Researcher: The site is crowded with arginine and lysine, with nonpolar side chains lying among them, so a binder has to deal with positive charge and greasy surface together. The target is small ribosomal subunit protein bS20 from Planctomycetota, and the binder is an 89-residue helical minibinder.

Target sequence: MPNTQSSKKRLRQNGKLRLRNRATKSNMRSTIRSVREAAKEGDAEKAQTAFRIAVKKLDQAASKNVIHKNAAARTKSRLSKLVKEAGAKA

Starting binder: SDEEKEVLSLFAEFIVEGYKVAKEKGVFSESNFLKILQNSLDAIGPDSESEEEKMEELAERLIEAIEKDLSPEEFEKEAEKLLEEILNQ

A model of the two together, with the target as the first chain:
């Protein structure tokens, strides 16, 4: 249904926020995925290795003010819990 | 879908934390909020068109919500409500 709704959406993307960062590849997303996948597999050593990498990426993002340090701390805590749970089940 | 839920939840969490801190420090503005949104996208962006569409909708709803000048707690509840609505579509 072509009308003004499509134009409003495109104006917001063009003027206020660029949600589609073309060719953007989130390093943090891939790293977090690796932790979760290793923990799901129950591979405690792989999960711990991926976690160390994720902590480094989260800390780097916080130091560059891409995310707030409080958000980085919460995310690290959640990932740490996943890794501990994977080790307990192994 | 489990990964999609996690990614959108992390996106919302990064935005909510930025909002809370900006409000608590008295430096909140639309410009700072848009920067928080863009930085959150750069940190945990979509891998699919479905994720992109849902993140775009969430961001639009949150931009509209900042016009209400919500407290940090009210904004967090609003963001959680909007996230659930989008994930249950």
């Amino acid at each position: 249904m072509p009308n003004t709704q499509s134009s409003k959406k495109r104006l917001r993307q063009n003027g206020k926020l660029r949600l589609r960062n073309r060719a953007t590849k989130s390093n943090m997303r891939s790293t977090i995925r690796s932790v979760r996948e290793a923990a799901k597999e129950g591979d405690a050593e792989k999960a711990q290795t991926a976690f160390r990498i994720a902590v480094k990426k989260l800390d780097q993002a916080a130091s560059k003010n891409v995310i707030h340090k409080n958000a980085a701390a919460r995310t690290k805590s959640r990932l740490s819990k996943l890794v501990k749970e994977a080790g307990a089940k192994a | 879908s489990d990964e999609e839920k996690e990614v959108l939840s992390l996106f919302a969490e990064f935005i909510v934390e930025g909002y809370k801190v900006a409000k608590e420090k008295g430096v909140f503005s639309e410009s700072n909020f848009l920067k928080i949104l863009q930085n959150s996208l750069d940190a945990i962006g979509p891998d699919s068109e479905s994720e992109e569409e849902k993140m775009e909708e969430l961001a639009e709803r949150l931009i509209e919500a900042i016009e209400k000048d919500l407290s940090p707690e009210e904004f967090e509840k609003e963001a959680e409500k909007l996230l659930e609505e989008i994930l249950n579509q």

Modeller: All structures and binding effects here are computed predictions, and none is measured. Each round makes substitutions in the running best binder and is compared with it.

Researcher: What does F14→L/E56→D do?

Modeller: F14, in helix 1, rests against target M28, I67 and A71, and E56, in helix 3, against target L19. The pair ranks worse, with no reliable placement on the target. Both side chains shrink, so either may fall short of its partners.

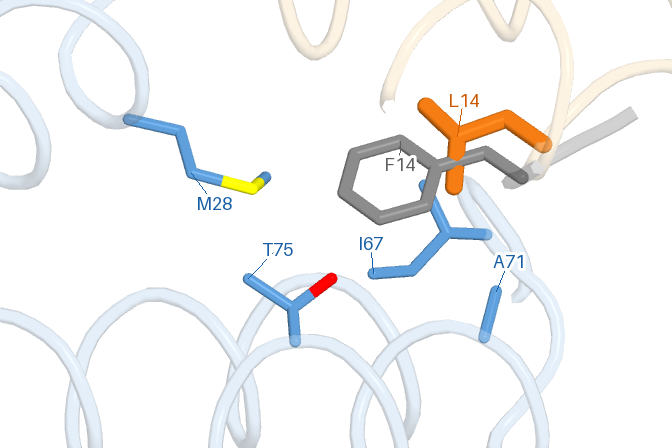
F14→L is shown near target M28, I67 and A71, with the old side chain gray, the new one orange and target residues blue. Only one of the repeated predictions is pictured each time, with dashes for its possible hydrogen bonds; the description keeps to bonds found in a majority of the models.

Researcher: And E51→L?

Modeller: E51, in the loop before helix 3, forms a salt bridge with target R29. The predicted loss is large, and the binding mode becomes uncertain. Leucine cannot pair with arginine, which suggests that negative charge is useful on this loop.

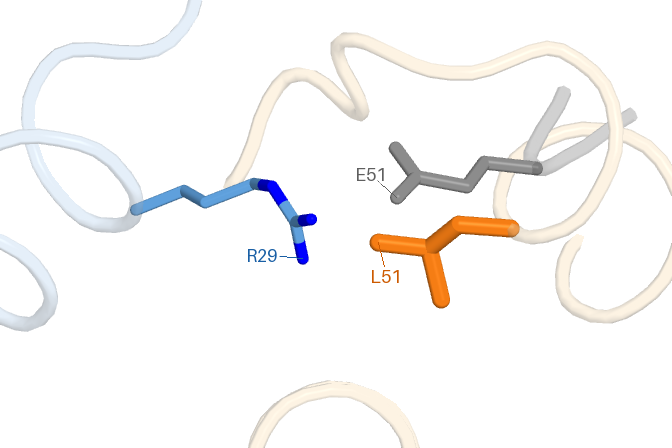
E51→L is shown beside target R29.

Researcher: What about E6→Q/E13→W?

Modeller: These helix 1 glutamates pair with target R36 and R78, respectively. The variant comes out behind and has no dependable pose. Lost charge or the bulk of tryptophan could be responsible, but the two substitutions cannot be separated.

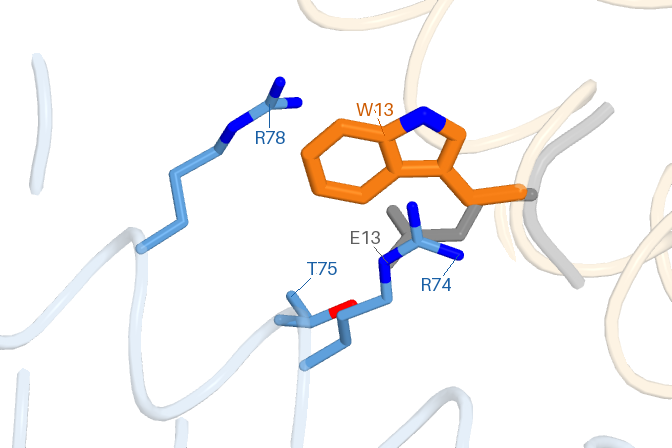
E13→W is shown with target R74, T75 and R78.

Researcher: How does N39→Y/E51→K fare?

Modeller: N39, in helix 2, hydrogen-bonds to the backbone of target N65 and touches target V66, while E51 pairs with target R29. This is predicted to be severely damaging, and no trustworthy complex emerges. Lysine plausibly repels the arginine, and tyrosine may add crowding.

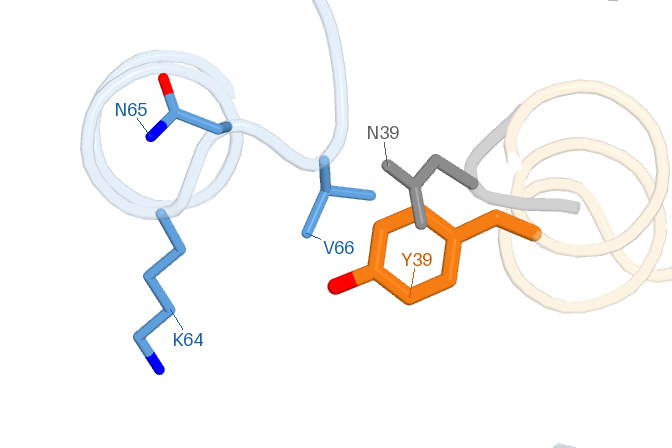
N39→Y is overlaid on the earlier design's pose, near target K64, N65 and V66.

Researcher: And the same tyrosine in N39→Y/D47→E?

Modeller: N39 has those same partners, and loop residue D47 bridges to target R29 and R33. The result is a predicted loss with an unresolved pose, so the start remains the running best. Charge is conserved, which points toward side-chain size or geometry at either position.

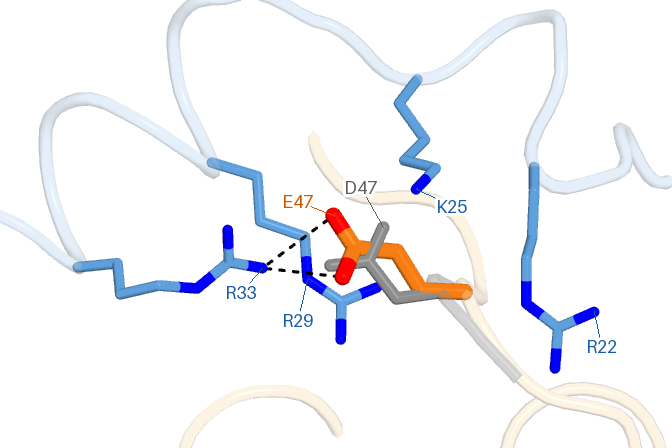
D47→E is shown among target R22, K25, R29 and R33.

Researcher: What happens with V21→S/A43→F?

Modeller: V21, in helix 1, touches target H68. A43, in helix 2, touches target M28 and hydrogen-bonds through its backbone to target S26. The pair ranks far better and becomes the running best.

F43 keeps alanine's contacts and also reaches target L58, A61, V66 and I67, while S21 hydrogen-bonds to target H68. Binder F14 loses target M28, and binder E17 its hydrogen bond to target N70. The ring probably fills a hydrophobic hollow that a methyl group leaves mostly empty, though serine may share the credit.

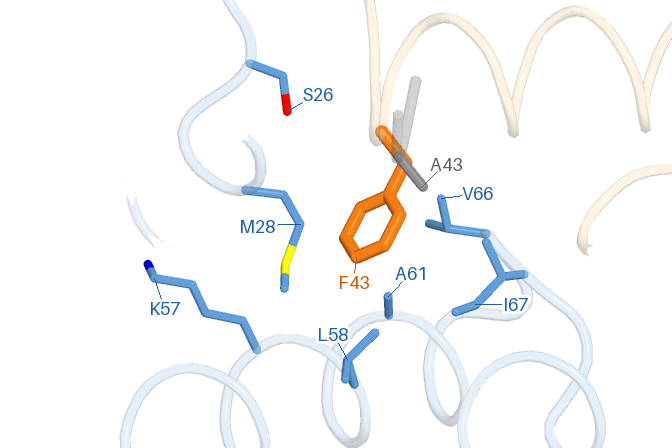
A43→F is shown with target S26, M28, L58, A61, V66 and I67.

Researcher: From there, what does V7→K/N39→L do?

Modeller: V7, in helix 1, lies against target R29, and N39 against target V66. The variant falls far behind and cannot be placed with confidence. Lysine would bring positive charge up to an arginine, and leucine removes a polar amide; either could hurt.

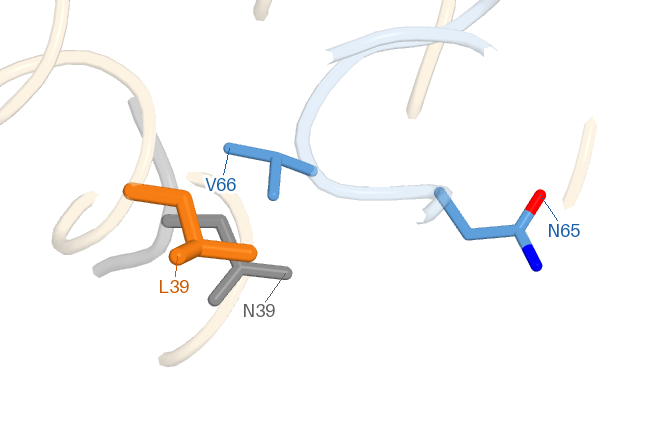
N39→L is shown beside target N65 and V66.

Researcher: And E17→K/E64→K?

Modeller: E17, in helix 1, touches target N70 and A71 and pairs with target R74. E64, in helix 3, has no lasting partner. The predicted loss is large, with no clear binding mode. Reversing the charge beside target R74 is the likelier cause, although both substitutions add positive charge against a basic protein.

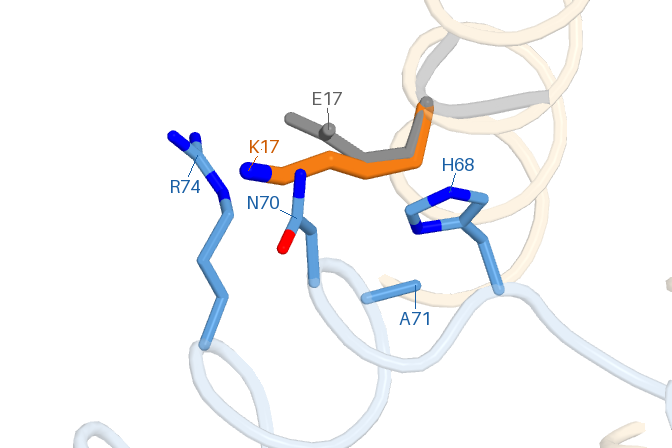
E17→K is overlaid on the earlier design's pose, near target N70, A71 and R74.

Researcher: What about E3→S/L41→K?

Modeller: E3, in helix 1, bridges to target R29 and R33 and also touches target R36. L41, in helix 2, meets target L19. This ranks worse. S3 only grazes target R29, K41 lies against target L17, and the binder shifts. Binder L10 and I44 gain contacts, but the backbone hydrogen bonds from F43 to target S26 and from G45 to target R29 disappear. That rearrangement may cost more than it returns.

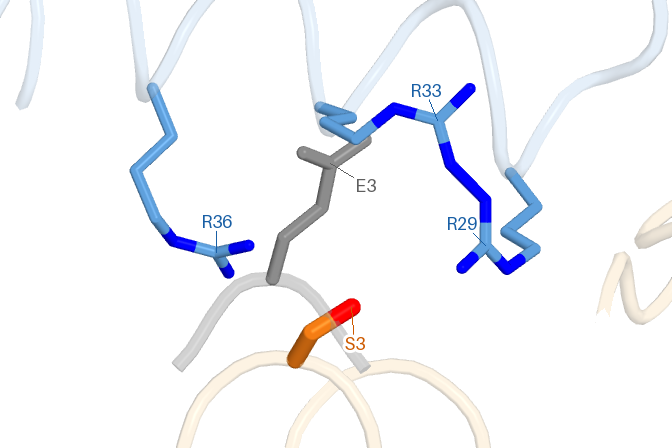
E3→S is shown with target R29, R33 and R36.

Researcher: How does L37→M compare?

Modeller: L37, in helix 2, has no persistent target contact in the running best. The substitution is predicted to be tolerated, ranking about level, and is not kept. Methionine finds no steady partner either, which probably explains the indifference.

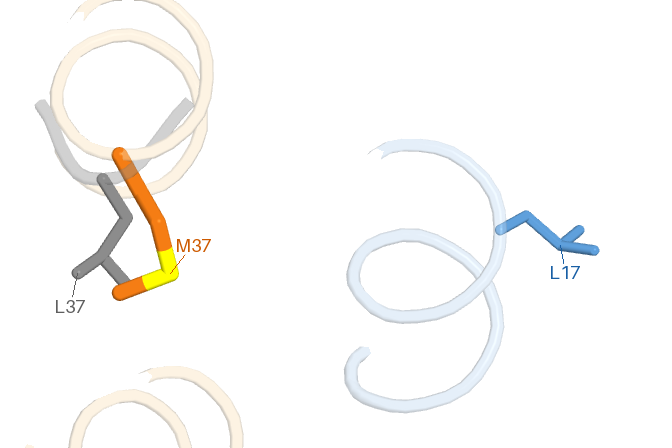
L37→M is shown near target L17.

Researcher: And E13→L/E51→D?

Modeller: E13 now pairs with target R74 and R78, and E51 with target R29. The combination is predicted to be advantageous and becomes the running best. L13 lies against target R74, while D51 preserves the loop's salt bridge. Arginine has a hydrocarbon stretch beneath its charged tip, which may suit leucine, but neither substitution is tested alone.

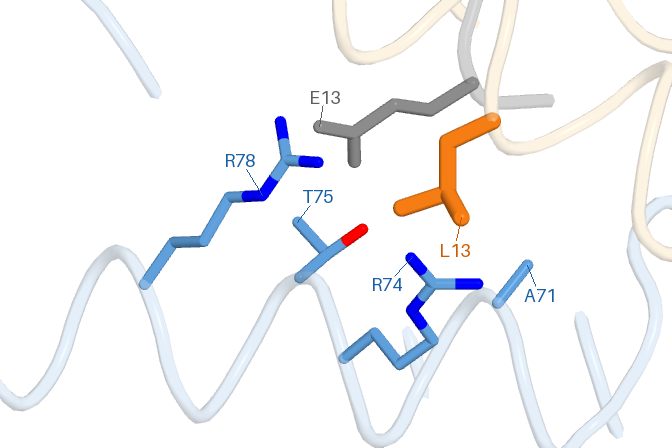
E13→L is shown with target A71, R74, T75 and R78.

Researcher: What does G45→N do?

Modeller: G45, in the loop after helix 2, only brushes target S26 and R29. The variant comes out behind. Asparagine hydrogen-bonds to the backbone of target S26, but the binder moves, parting its L10 from target R78 and its I44 from target I32. Glycine's small size and flexibility may let its neighbours settle properly.

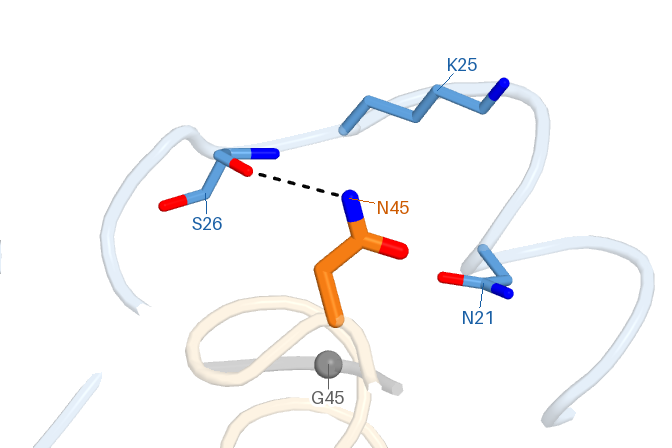
G45→N is shown with target N21, K25 and S26.

Researcher: And Q38→E?

Modeller: Q38, in helix 2, rests on target R18. The prediction is essentially unchanged, and the running best stays. Glutamate keeps that contact and adds a salt bridge to target R10 and a hydrogen bond to target N14. These bring no evident benefit, perhaps because polar groups must give up water to pair.

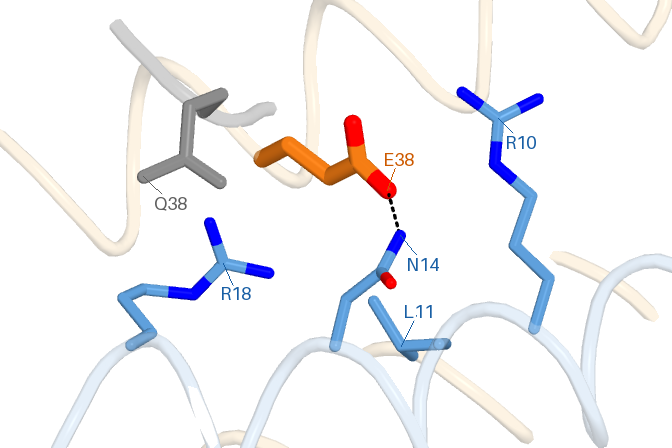
Q38→E is shown with target R10, N14 and R18.

Researcher: What about E6→I?

Modeller: In the running best, E6 pairs with target R78. The variant ranks about the same and is set aside. Isoleucine leans on target R36, and binder Q38 and L41 pick up target L17, while binder D51 loses its bridge to target R29. New packing may offset the lost charge pairs.

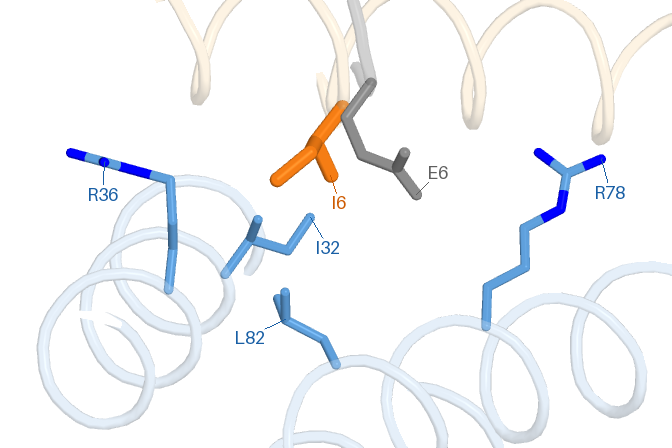
E6→I is shown with target I32, R36 and R78.

Researcher: How does D42→Q/E64→V fare?

Modeller: D42, in helix 2, skims target T24 and S26, and E64 has no stable contact. The pair is predicted to be neutral and is not carried forward. The pose shifts, but neither new side chain engages the target steadily, suggesting that neither acid is essential.

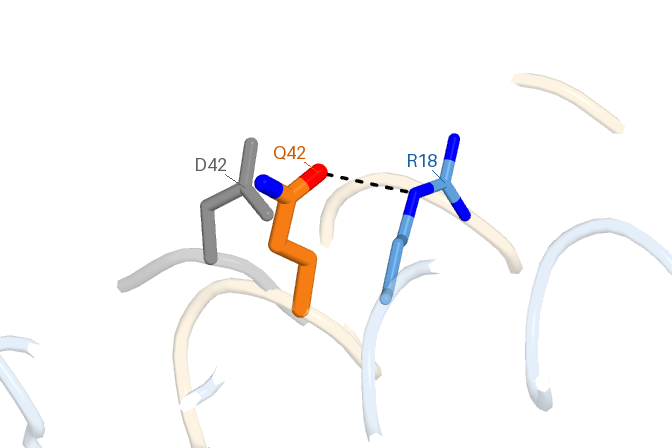
D42→Q is shown near target R18.

Researcher: And I44→W?

Modeller: I44, in helix 2, sits against target I32. Tryptophan gives a predicted loss. It reaches target M28, I32 and T75 and makes a backbone hydrogen bond to target R29. However, binder F43 loses target V66 and I67, and binder E3 its bridge to target R29. The larger ring seems to gain its contacts at its neighbour's expense.

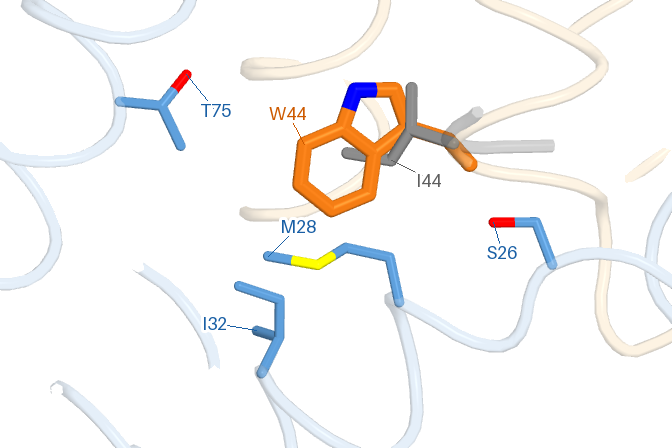
I44→W is shown with target M28, I32 and T75.

Researcher: What happens with E3→Q?

Modeller: E3 forms salt bridges with target R29 and R33 and lies along the latter. Glutamine comes out ahead and joins the running best. It stays against target R33 and hydrogen-bonds to the backbone of target R29. Binder L10 gains target I32, and binder I44 a backbone hydrogen bond to target R29. The amide has glutamate's reach but can donate a hydrogen bond, which may seat the helix better.

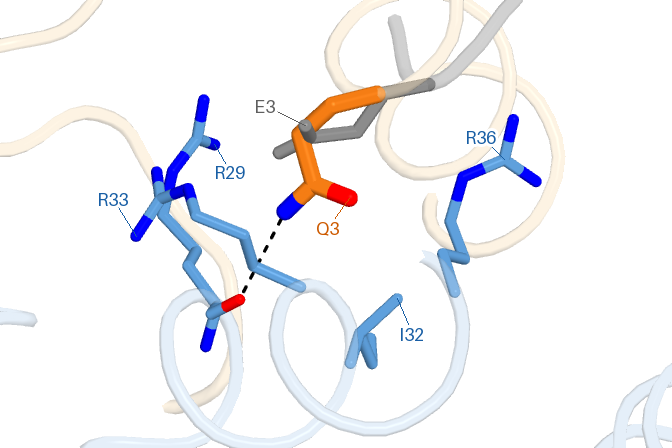
E3→Q is shown with target R29, I32, R33 and R36.

Researcher: And E6→R/D47→A?

Modeller: E6 now touches and pairs with target R36, while D47 makes only glancing contact with target T24 and R29. The variant ranks far worse, with no credible pose. Removing two acids and adding an arginine probably sets up repulsion, though the blame cannot be divided.

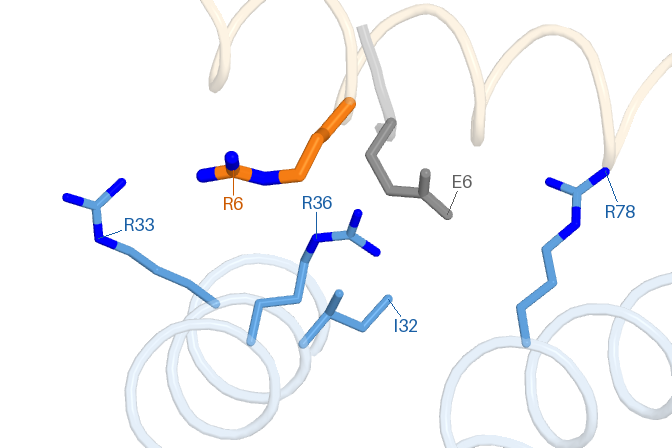
E6→R is shown with target R33, R36 and R78.

Researcher: Which design is best overall?

Modeller: The one carrying E3→Q/E13→L/V21→S/A43→F/E51→D. It ranks far better than the start, and its interface is predicted with confidence.

Final binder: SDQEKEVLSLFALFIVEGYKSAKEKGVFSESNFLKILQNSLDFIGPDSESDEEKMEELAERLIEAIEKDLSPEEFEKEAEKLLEEILNQ

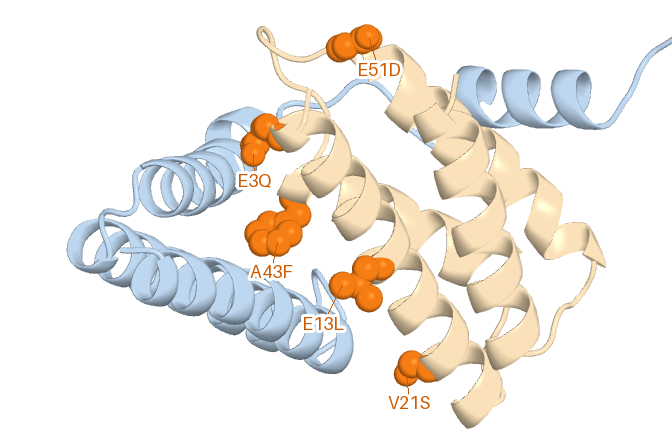
The final complex is shown with the target pale blue, the binder pale orange and side chains that differ from the start as orange spheres.

Researcher: So what does this target want from a binder?

Modeller: The predictions favor a hydrophobic centre. Binder F43 lies against target M28, L58, A61, V66 and I67, supported by binder L10, F14 and I44, with glycine at 45. Around it they favor glutamine at binder position 3 and acids at 17 and 51, although the salt bridge from 51 is absent in the final model. Serine at 21 and leucine at 13 also fit, but like F43, each arrives with a second substitution.

They disfavor added positive charge: every variant introducing lysine or arginine ranks lower, though always as part of a pair. Extra bulk at 44 or 45 is also best avoided, and no variant replacing N39 keeps its rank. Binder positions 37, 38 and 42 look more permissive. Extra contacts alone do not promise a predicted gain, especially when they disturb the central packing.